Scientist: The target is a leucine rich repeat variant from Deinococcus, possibly just one domain of it, and the design is a 73-residue minibinder.

The target sequence is: MAGETELVPHAGVLNARTPAADLADLARHPDPGVRAQVARHPNTPAAVLGALTADFPQEVLANPALPLLRLADPHLLRGWPDAAFHALLRRPDVPVWVRTHLIRHARPELLIPLAQHPCLQEPEVLILARHAAWLVRARIAARPVLPPDLLAALAADPDYGVRLAVASRPSLPAGVAAVLRQDTSRFVRQVAEQAHPARH

The starting binder is: MISKEDAEKILALLILYAENGSFSELDDESPVYKLAKEIFSDEDIEEIKEASKKDADEAIELIYKKYNEAMKK

Folding the sequences together gives this model.
Amino acid sequence: MAGETELVPHAGVLNARTPAADLADLARHPDPGVRAQVARHPNTPAAVLGALTADFPQEVLANPALPLLRLADPHLLRGWPDAAFHALLRRPDVPVWVRTHLIRHARPELLIPLAQHPCLQEPEVLILARHAAWLVRARIAARPVLPPDLLAALAADPDYGVRLAVASRPSLPAGVAAVLRQDTSRFVRQVAEQAHPARH
Amino acid sequence: MISKEDAEKILALLILYAENGSFSELDDESPVYKLAKEIFSDEDIEEIKEASKKDADEAIELIYKKYNEAMKK
């Protein structure tokens, strides 16, 4: 039998029966190839998968046990460290179930990179555009493409940090630009006048 | 001297530009460059632009470092 149940520094091959305790130990192995194999392994404990996500987000998302772990524990992601979510948010796609978790539970520090993420769908954009934290709404305002009604609403946001983000856009509808040139904030007026000058 | 609230809103915009790689493209005619001057000197802004050309995370760290230094005064 290959030494599949034993912790080794040079473990090159894990087998399907490697115990969860051994996988937890191997998750700290110096060889990133070994750690990546642990991230993919069906017996790896959920907490260990959370810890590995910072370095191996693709391998964790592809882990064959993950769908069942999600069903068994609807709060699976609550135990994962912030570094795991930062790594997931650097990917070009972020699964809907991860985005749903972040929208429901994450602090603004994680919602900011989510708000600017290209994979975000319009219903999620609309939810975050109404978030209590002005910084989250400002990041929505900076998105390359926004529904026109939402853009107009963000241009009238009660927080001028959001209106400043709108004024900084490369282009604006003439009506939106005109309103921002008369904004109560001198910083919003300054950006709007310079970036979107009135036609004369 | 701008207020802490004003500085925080300007900082948020500058961090956004650093994150998306746009900070290195700012010049002294850019509206956002002029906002950065509310907090930073021209020298500071040029250092941040050089960092942004190399690595977005480096630029972000430098913006926070210089921001904290500027707001202590």
């Amino acid at each position: 039998m290959a030494g599949e149940t034993e912790l080794v520094p040079h473990a090159g091959v894990l087998n399907a029966r490697t115990p969860a305790a051994d996988l937890a130990d191997l998750a700290r192995h110096p060889d990133p190839g070994v750690r990546a194999q642990v991230a993919r392994h069906p017996n790896t404990p959920a907490a260990v998968l959370g810890a590995l996500t910072a370095d191996f987000p693709q391998e964790v998302l592809a882990n064959p046990a993950l769908p069942l772990l999600r069903l068994a524990d609807p709060h699976l992601l609550r135990g994962w460290p912030d570094a795991a979510f930062h790594a997931l948010l650097r990917r070009p796609d972020v699964p809907v179930w991860v985005r749903t978790h972040l929208i429901r539970h994450a602090r603004p520090e994680l919602l900011i990179p989510l708000a600017q993420h290209p994979c975000l769908q319009e219903p999620e954009v609309l939810i975050l555009a109404r978030h209590a934290a002005w910084l989250v709404r400002a990041r929505i305002a900076a998105r390359p493409v926004l529904p026109p009604d939402l853009l107009a609403a963000l241009a009238a946001d009660p927080d001028y940090g959001v209106r400043l983000a709108v004024a900084s856009r490369p282009s604006l509808p003439a009506g939106v630009a005109a309103v921002l040139r008369q904004d109560t904030s001198r910083f919003v007026r300054q950006v709007a006048e310079q970036a979107h000058p009135a036609r004369h | 001297m701008i207020s802490k609230e004003d500085a925080e809103k300007i900082l948020a915009l500058l961090i956004l530009y650093a994150e998306n790689g746009s900070f290195s493209e700012l010049d002294d005619e850019s509206p956002v460059y002029k906002l950065a001057k509310e907090i930073f000197s021209d020298e500071d802004i040029e250092e941040i632009k050089e960092a942004s050309k190399k690595d977005a995370d480096e630029a972000i760290e430098l913006i926070y470092k210089k921001y904290n230094e500027a707001m202590k005064k």

Where do they meet?

Colleague: At a mostly helical site on the target, running from Q116 past W134 and R139, across Y160 and L164, to F187 and Q194. The binder faces it with its first two helices. All the structures and binding outcomes here are computational estimates, and none has been measured. Each mutant is compared with the reference, meaning the best design so far.

Scientist: Does a binder with D6→I and L35→V retain, exceed or fall short of the starting design's binding?

Colleague: It is predicted to fall far short. In the reference, D6 on the binder's first helix hydrogen-bonds to the target's Y160 and rests against F187. L35, on the second helix, sits on the target's L164, F187 and V191. The mutant cannot be placed reliably. Losing a hydrogen-bonding group and shortening a hydrophobic side chain could both hurt, but this pair doesn't separate them.

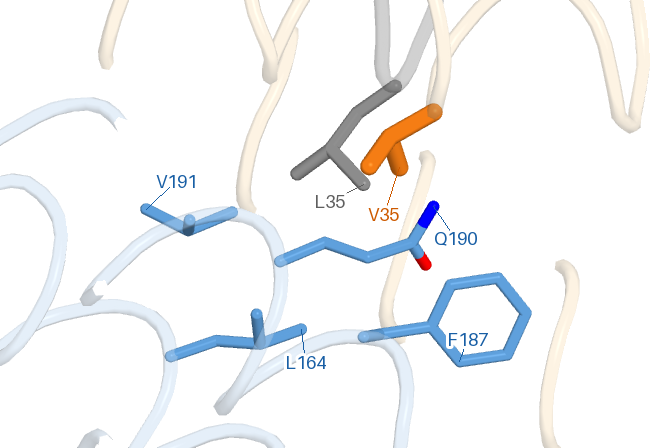
The binder's L35→V swap, with the old side chain gray, the new one orange, and target residues L164, F187, Q190 and V191 blue. Each close-up shows one of several predicted models, with close polar atoms joined by dashes; the text counts only contacts that most of the models share.

Scientist: What does K9→W do to the interaction?

Colleague: It loosens the predicted interaction greatly. The binder's K9, in the first helix, lies along the target's W134, Y160 and G161 and forms a salt bridge with D159. Lysine suits that spot because it has both a slender hydrocarbon stem and a positive tip. Tryptophan yields no trustworthy bound arrangement, perhaps because it is bulky and uncharged.

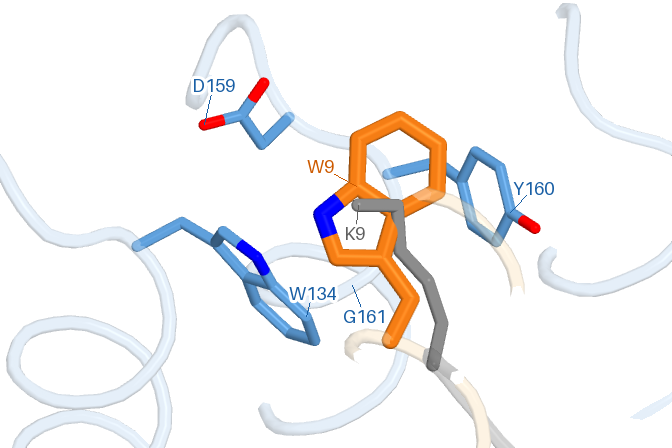
The binder's K9→W swap beside target residues W134, D159, Y160 and G161.

Scientist: Are L13→F and E38→L together likely to strengthen binding?

Colleague: No, they are expected to weaken it. In the first helix, L13 touches the target's L164 and S168, whereas phenylalanine meets A165 instead. In the second, leucine keeps E38's contact with the target's F187 but cannot replace its salt bridge to R186. The binder's E19 also loses its hydrogen bond to the target's Q116. Either swap could be responsible.

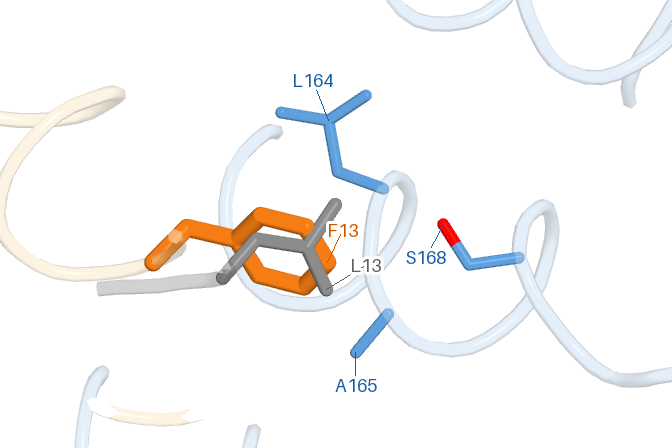
The binder's L13→F swap with target residues L164, A165 and S168.

Scientist: In the model, does A12→G with E19→I tighten or loosen the complex?

Colleague: It loosens the modelled complex. Both positions are in the first helix. A12 rests on the target's W134, while glycine only grazes W134 and L135. E19 hydrogen-bonds to the target's Q116 and pairs with R139, while isoleucine merely brushes I112 and Q116. The binder's L13 and L16 shift partners too. Lost polar bonds, thinner packing and glycine's flexibility are all plausible costs.

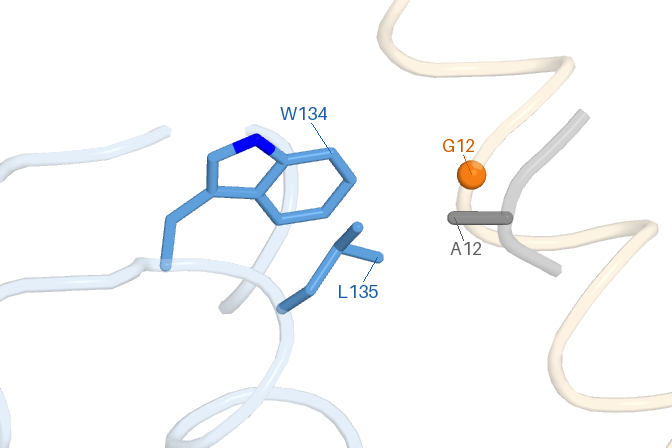
The binder's A12→G swap near target residues W134 and L135.

Scientist: Does combining L16→E with E19→W damage binding?

Colleague: It doesn't; predicted binding is about the same. L16, in the first helix, lies against the target's R139 and A142. Glutamate there keeps the A142 contact and forms a salt bridge with R139. Tryptophan at binder position 19 gives up both polar bonds and leans on the target's Q116. The salt bridge effectively moves one helical turn, which may explain the even result. The starting design remains the reference.

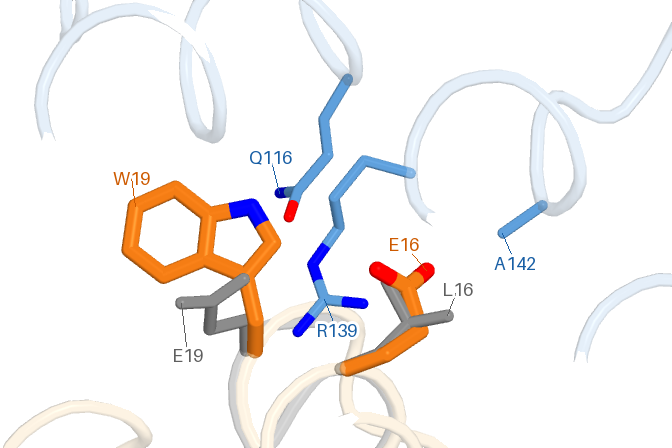
The binder's L16→E and E19→W swaps with target residues Q116, R139 and A142.

Scientist: Does L35→A alone match the reference, exceed it or fall short?

Colleague: It falls far short in the prediction. Leucine reaches into the target's hydrophobic patch of L164, F187 and V191, whereas alanine makes no lasting contact. This single swap suggests that the second helix needs a sizeable nonpolar side chain to cover that patch.

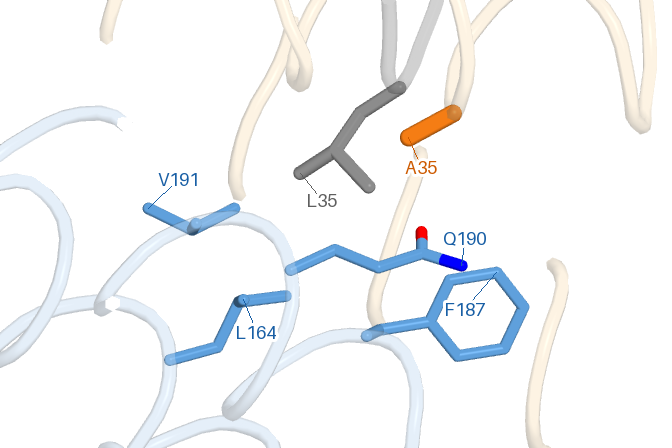
The binder's L35→A swap facing target residues L164, F187, Q190 and V191.

Scientist: How does S30→P affect the interaction?

Colleague: It tightens the computed interaction, so this mutant becomes the reference. S30, early in the second helix, has no stable target contact, and proline only skims the target's Q194. Nearby, the backbone of the binder's E29 gains a hydrogen bond to Q194, and its L35 gains contact with the target's Q190. Proline restricts the backbone, so it may hold this segment in a useful shape.

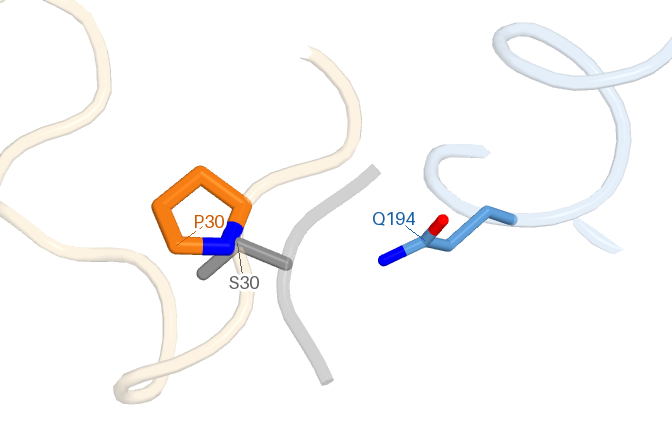
The binder's S30→P swap next to target residue Q194.

Scientist: Is P31→A, next door, likely to strengthen binding?

Colleague: Yes, stronger binding is predicted, and the swap joins P30 in the reference. P31 sits against the target's V191 and Q194. Alanine contacts Q190 and Q194 and makes a backbone hydrogen bond to Q194. Unlike proline, it has a backbone NH to offer, which may help. The binder's P30 also settles onto Q194, and its E29 trades a backbone hydrogen bond to that residue for a side-chain one, though its L35 loses the target's V191.

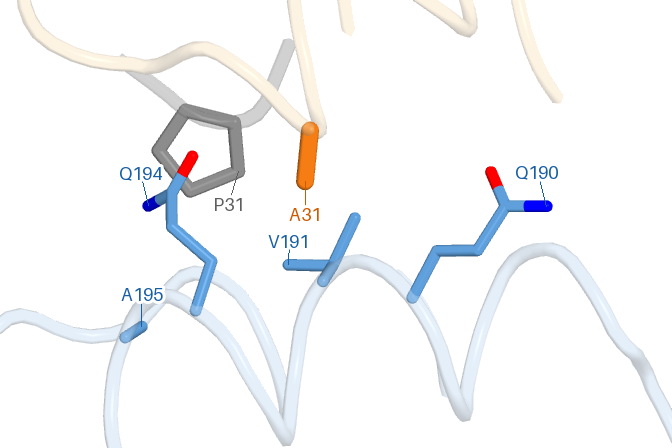
The binder's P31→A swap among target residues Q190, V191, Q194 and A195.

Scientist: Does K34→D tighten or loosen the modelled complex?

Colleague: Neither; the computed binding is essentially unchanged, and the reference stays. K34, in the second helix, now only brushes the target's Q190, and aspartate has no steady partner. The binder's E29 loses its hydrogen bond to the target's Q194, with no evident cost.

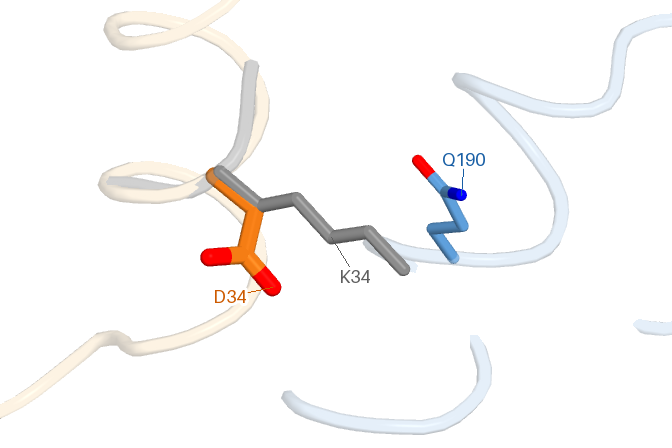
The binder's K34→D swap near target residue Q190.

Scientist: Do D6→E and E38→K together harm binding?

Colleague: They do; predicted binding suffers badly. Both positions still touch the target's F187. However, lysine at 38 puts a positive charge beside the target's R186, where glutamate forms a salt bridge. The binder's new E6 pairs with R186 but lacks D6's hydrogen bond to the target's Y160, and the binder's L35 loses the target's L164. Charge repulsion is a likely contributor, though neither swap is isolated.

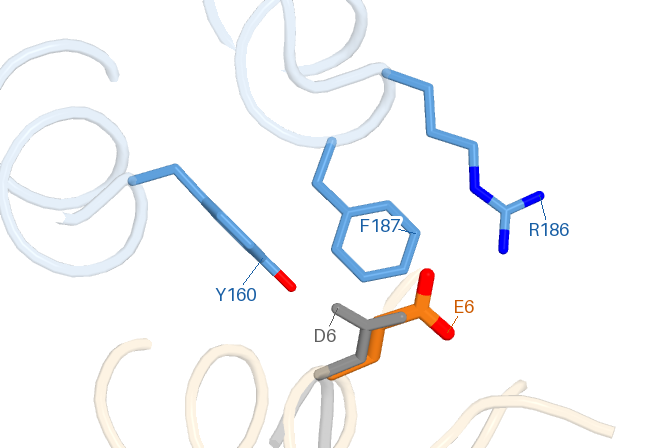
The binder's D6→E swap with target residues Y160, R186 and F187.

Scientist: Does L13→T with E19→D retain the reference's binding, surpass it or fall below it?

Colleague: It is computed to fall far below. Threonine still touches the target's L164, but it is smaller, more polar and less suited to a helix than leucine. Aspartate keeps the hydrogen bond to the target's Q116 while losing the salt bridge to R139. Binder residues 29 to 31 also shed contacts with the target's Q190 and Q194, so the cost may be spread across the interface.

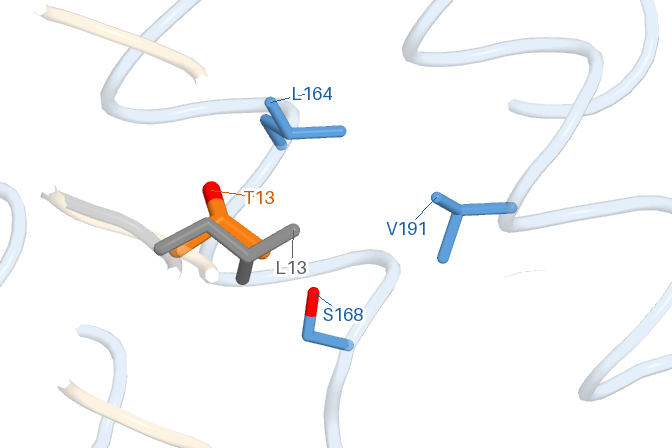
The binder's L13→T swap beside target residues L164, S168 and V191.

Scientist: What does pairing L16→I with E19→D do to the interaction?

Colleague: It tightens the predicted interaction, and both swaps enter the reference. Isoleucine keeps leucine's contacts with the target's R139 and A142, and here aspartate holds both the Q116 hydrogen bond and the R139 salt bridge. The binder's V32 gains the target's V191, while its E29 loses the hydrogen bond to the target's Q194. The fit may be subtly better, but neither swap can take the credit alone. Since aspartate works here, the previous loss may reflect T13 or that particular combination.

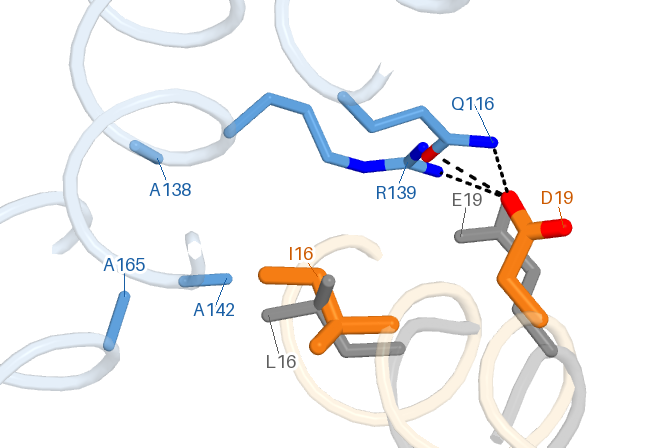
The binder's L16→I and E19→D swaps with target residues Q116, A138, R139, A142 and A165.

Scientist: Is E8→T with K34→D likely to improve binding?

Colleague: No, it is predicted to be about neutral, so neither swap is kept. In the first helix, threonine rests on the target's W134, which E8 only grazes. Aspartate at 34 loses lysine's faint touch on the target's Q190, and the binder's L35 regains the target's V191. The added packing brings no clear benefit.

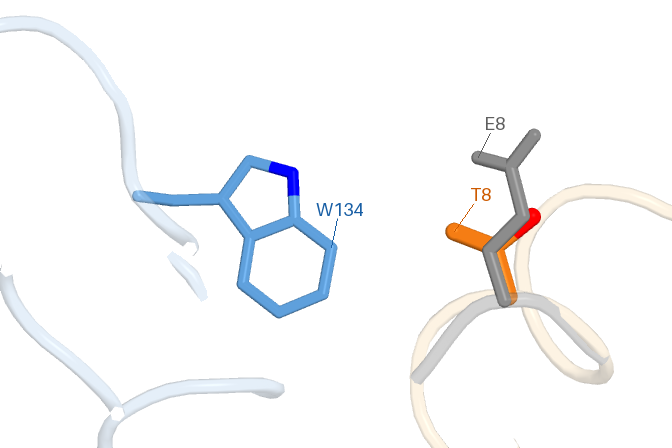
The binder's E8→T swap beside target residue W134.

Scientist: In the model, is the complex tighter or looser with K9→L and D19→E?

Colleague: The modelled complex is far looser, with no dependable placement of the binder. Leucine cannot replace K9's salt bridge to the target's D159, and may fit poorly along W134, Y160 and G161. Glutamate at 19 reaches the target's Q116 and R139 in earlier references, as aspartate does now. Together with K9→W, that points toward losing the lysine as the cause, although D19→E is untested alone beside I16.

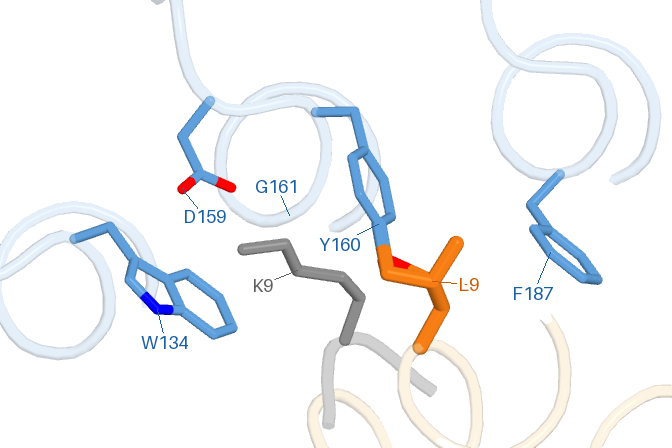
The binder's K9→L swap with target residues W134, D159, Y160, G161 and F187.

Scientist: Does K73→Q damage binding?

Colleague: It doesn't; computed binding is stable, and the reference is unchanged. This is the binder's last residue, in a loop, and neither side chain has a lasting contact with the target.

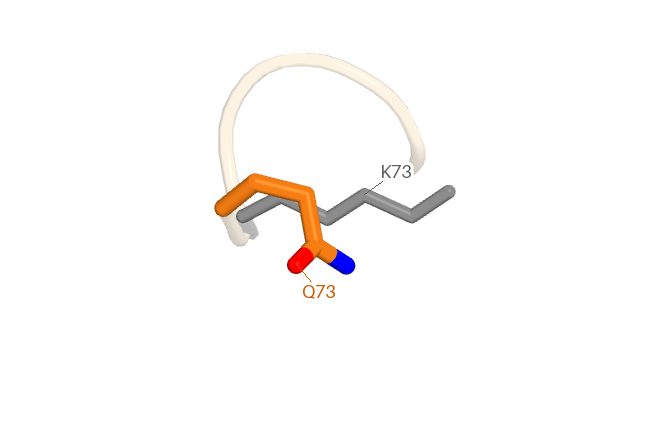
The binder's K73→Q swap, with no target residue close enough to draw.

Scientist: On the current reference, does K34→D alone retain, raise or lower binding?

Colleague: It is predicted to retain it, and again isn't carried forward. The glancing contact with the target's Q190 disappears. The binder's A31 also loses Q190, while its L35 gains the target's V191. Charge at binder position 34 seems to matter little.

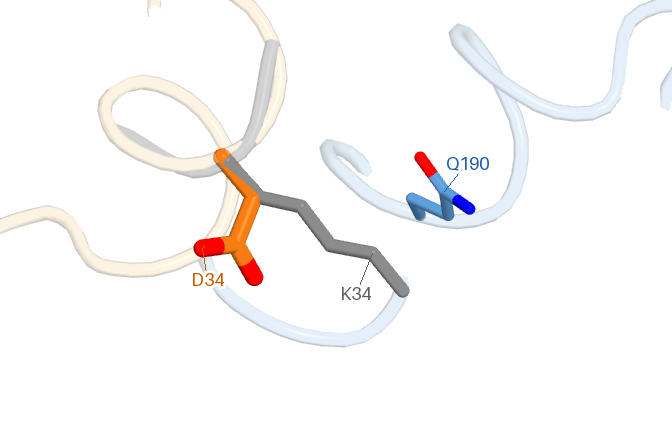
The binder's K34→D swap alongside target residue Q190.

Scientist: What happens to the interaction with E29→N?

Colleague: It loosens in the prediction. E29, in the loop before the second helix, only skims the target's Q194, and asparagine has no consistent contact. Farther off, the binder's Y17, D19 and A31 lose their respective links to the target's S168, Q116 and Q190, although its L13 and L35 gain packing. The loop may influence how both helices sit, but the local contacts don't explain the loss.

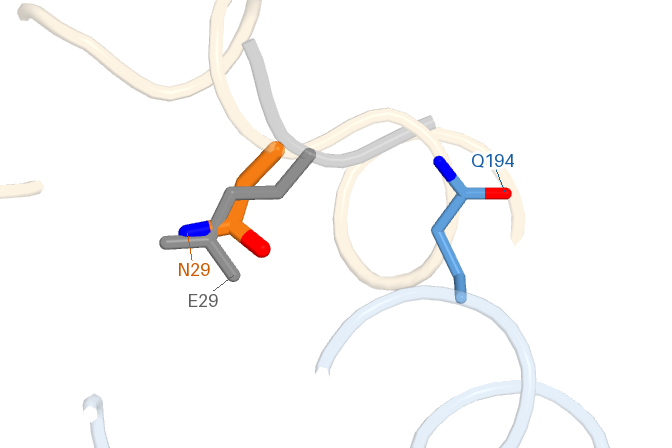
The binder's E29→N swap near target residue Q194.

Scientist: Are Y17→L and E29→P likely to strengthen binding?

Colleague: No, they are expected to weaken it. Y17, in the first helix, lies against the target's S168, while leucine there holds no steady contact. Proline at 29 reaches the target's A195, but the binder's P30, A31 and V32 lose contacts with the target's Q194, Q190 and V191, respectively. New packing by the binder's L13 and I16 apparently doesn't compensate. The missing ring, the stiffer loop or both could be responsible.

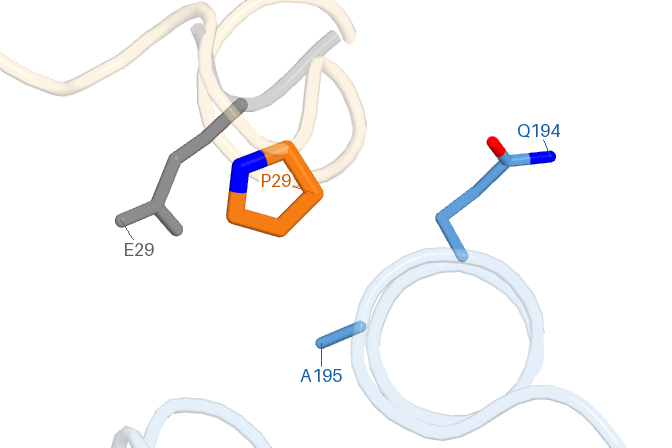
The binder's E29→P swap with target residues Q194 and A195.

Scientist: Which design is best overall?

Colleague: The one carrying L16→I, E19→D, S30→P and P31→A, which is predicted to bind far better than the start.

Its sequence is: MISKEDAEKILALLIIYADNGSFSELDDEPAVYKLAKEIFSDEDIEEIKEASKKDADEAIELIYKKYNEAMKK

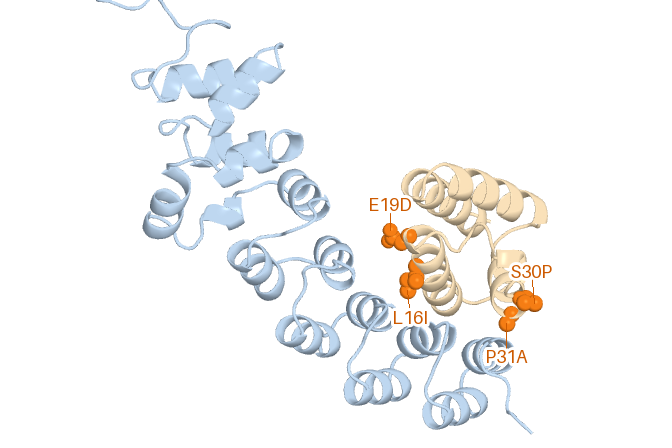
The whole final complex, with the target pale blue, the binder pale orange and the side chains that differ from the start as orange spheres.

Scientist: So what does this target want from a binder?

Colleague: The predictions favor a hydrophobic middle flanked by matched charges. In the middle, the binder's I10, L13 and L35 cover the target's L164 and F187, with the clearest evidence for a full-sized leucine at 35. Its A12 rests on the target's W134, and I16 on R139 and A142.

Around these, the favored binder has lysine at 9 for the target's D159, glutamate at 38 for R186, and aspartate at 6 for Y160. It also offers an acid to the target's R139, supplied in the best design by D19, which reaches Q116 too. Early in the second helix, proline at 30 followed by alanine at 31 suits the surface around the target's Q194.

The predictions argue against replacing the binder's K9, shrinking L35 or putting asparagine at 29. Less directly, paired swaps caution against phenylalanine or threonine at 13 and a positive charge facing the target's R186. Binder positions 34 and 73 tolerate the swaps tried, with no expected gain.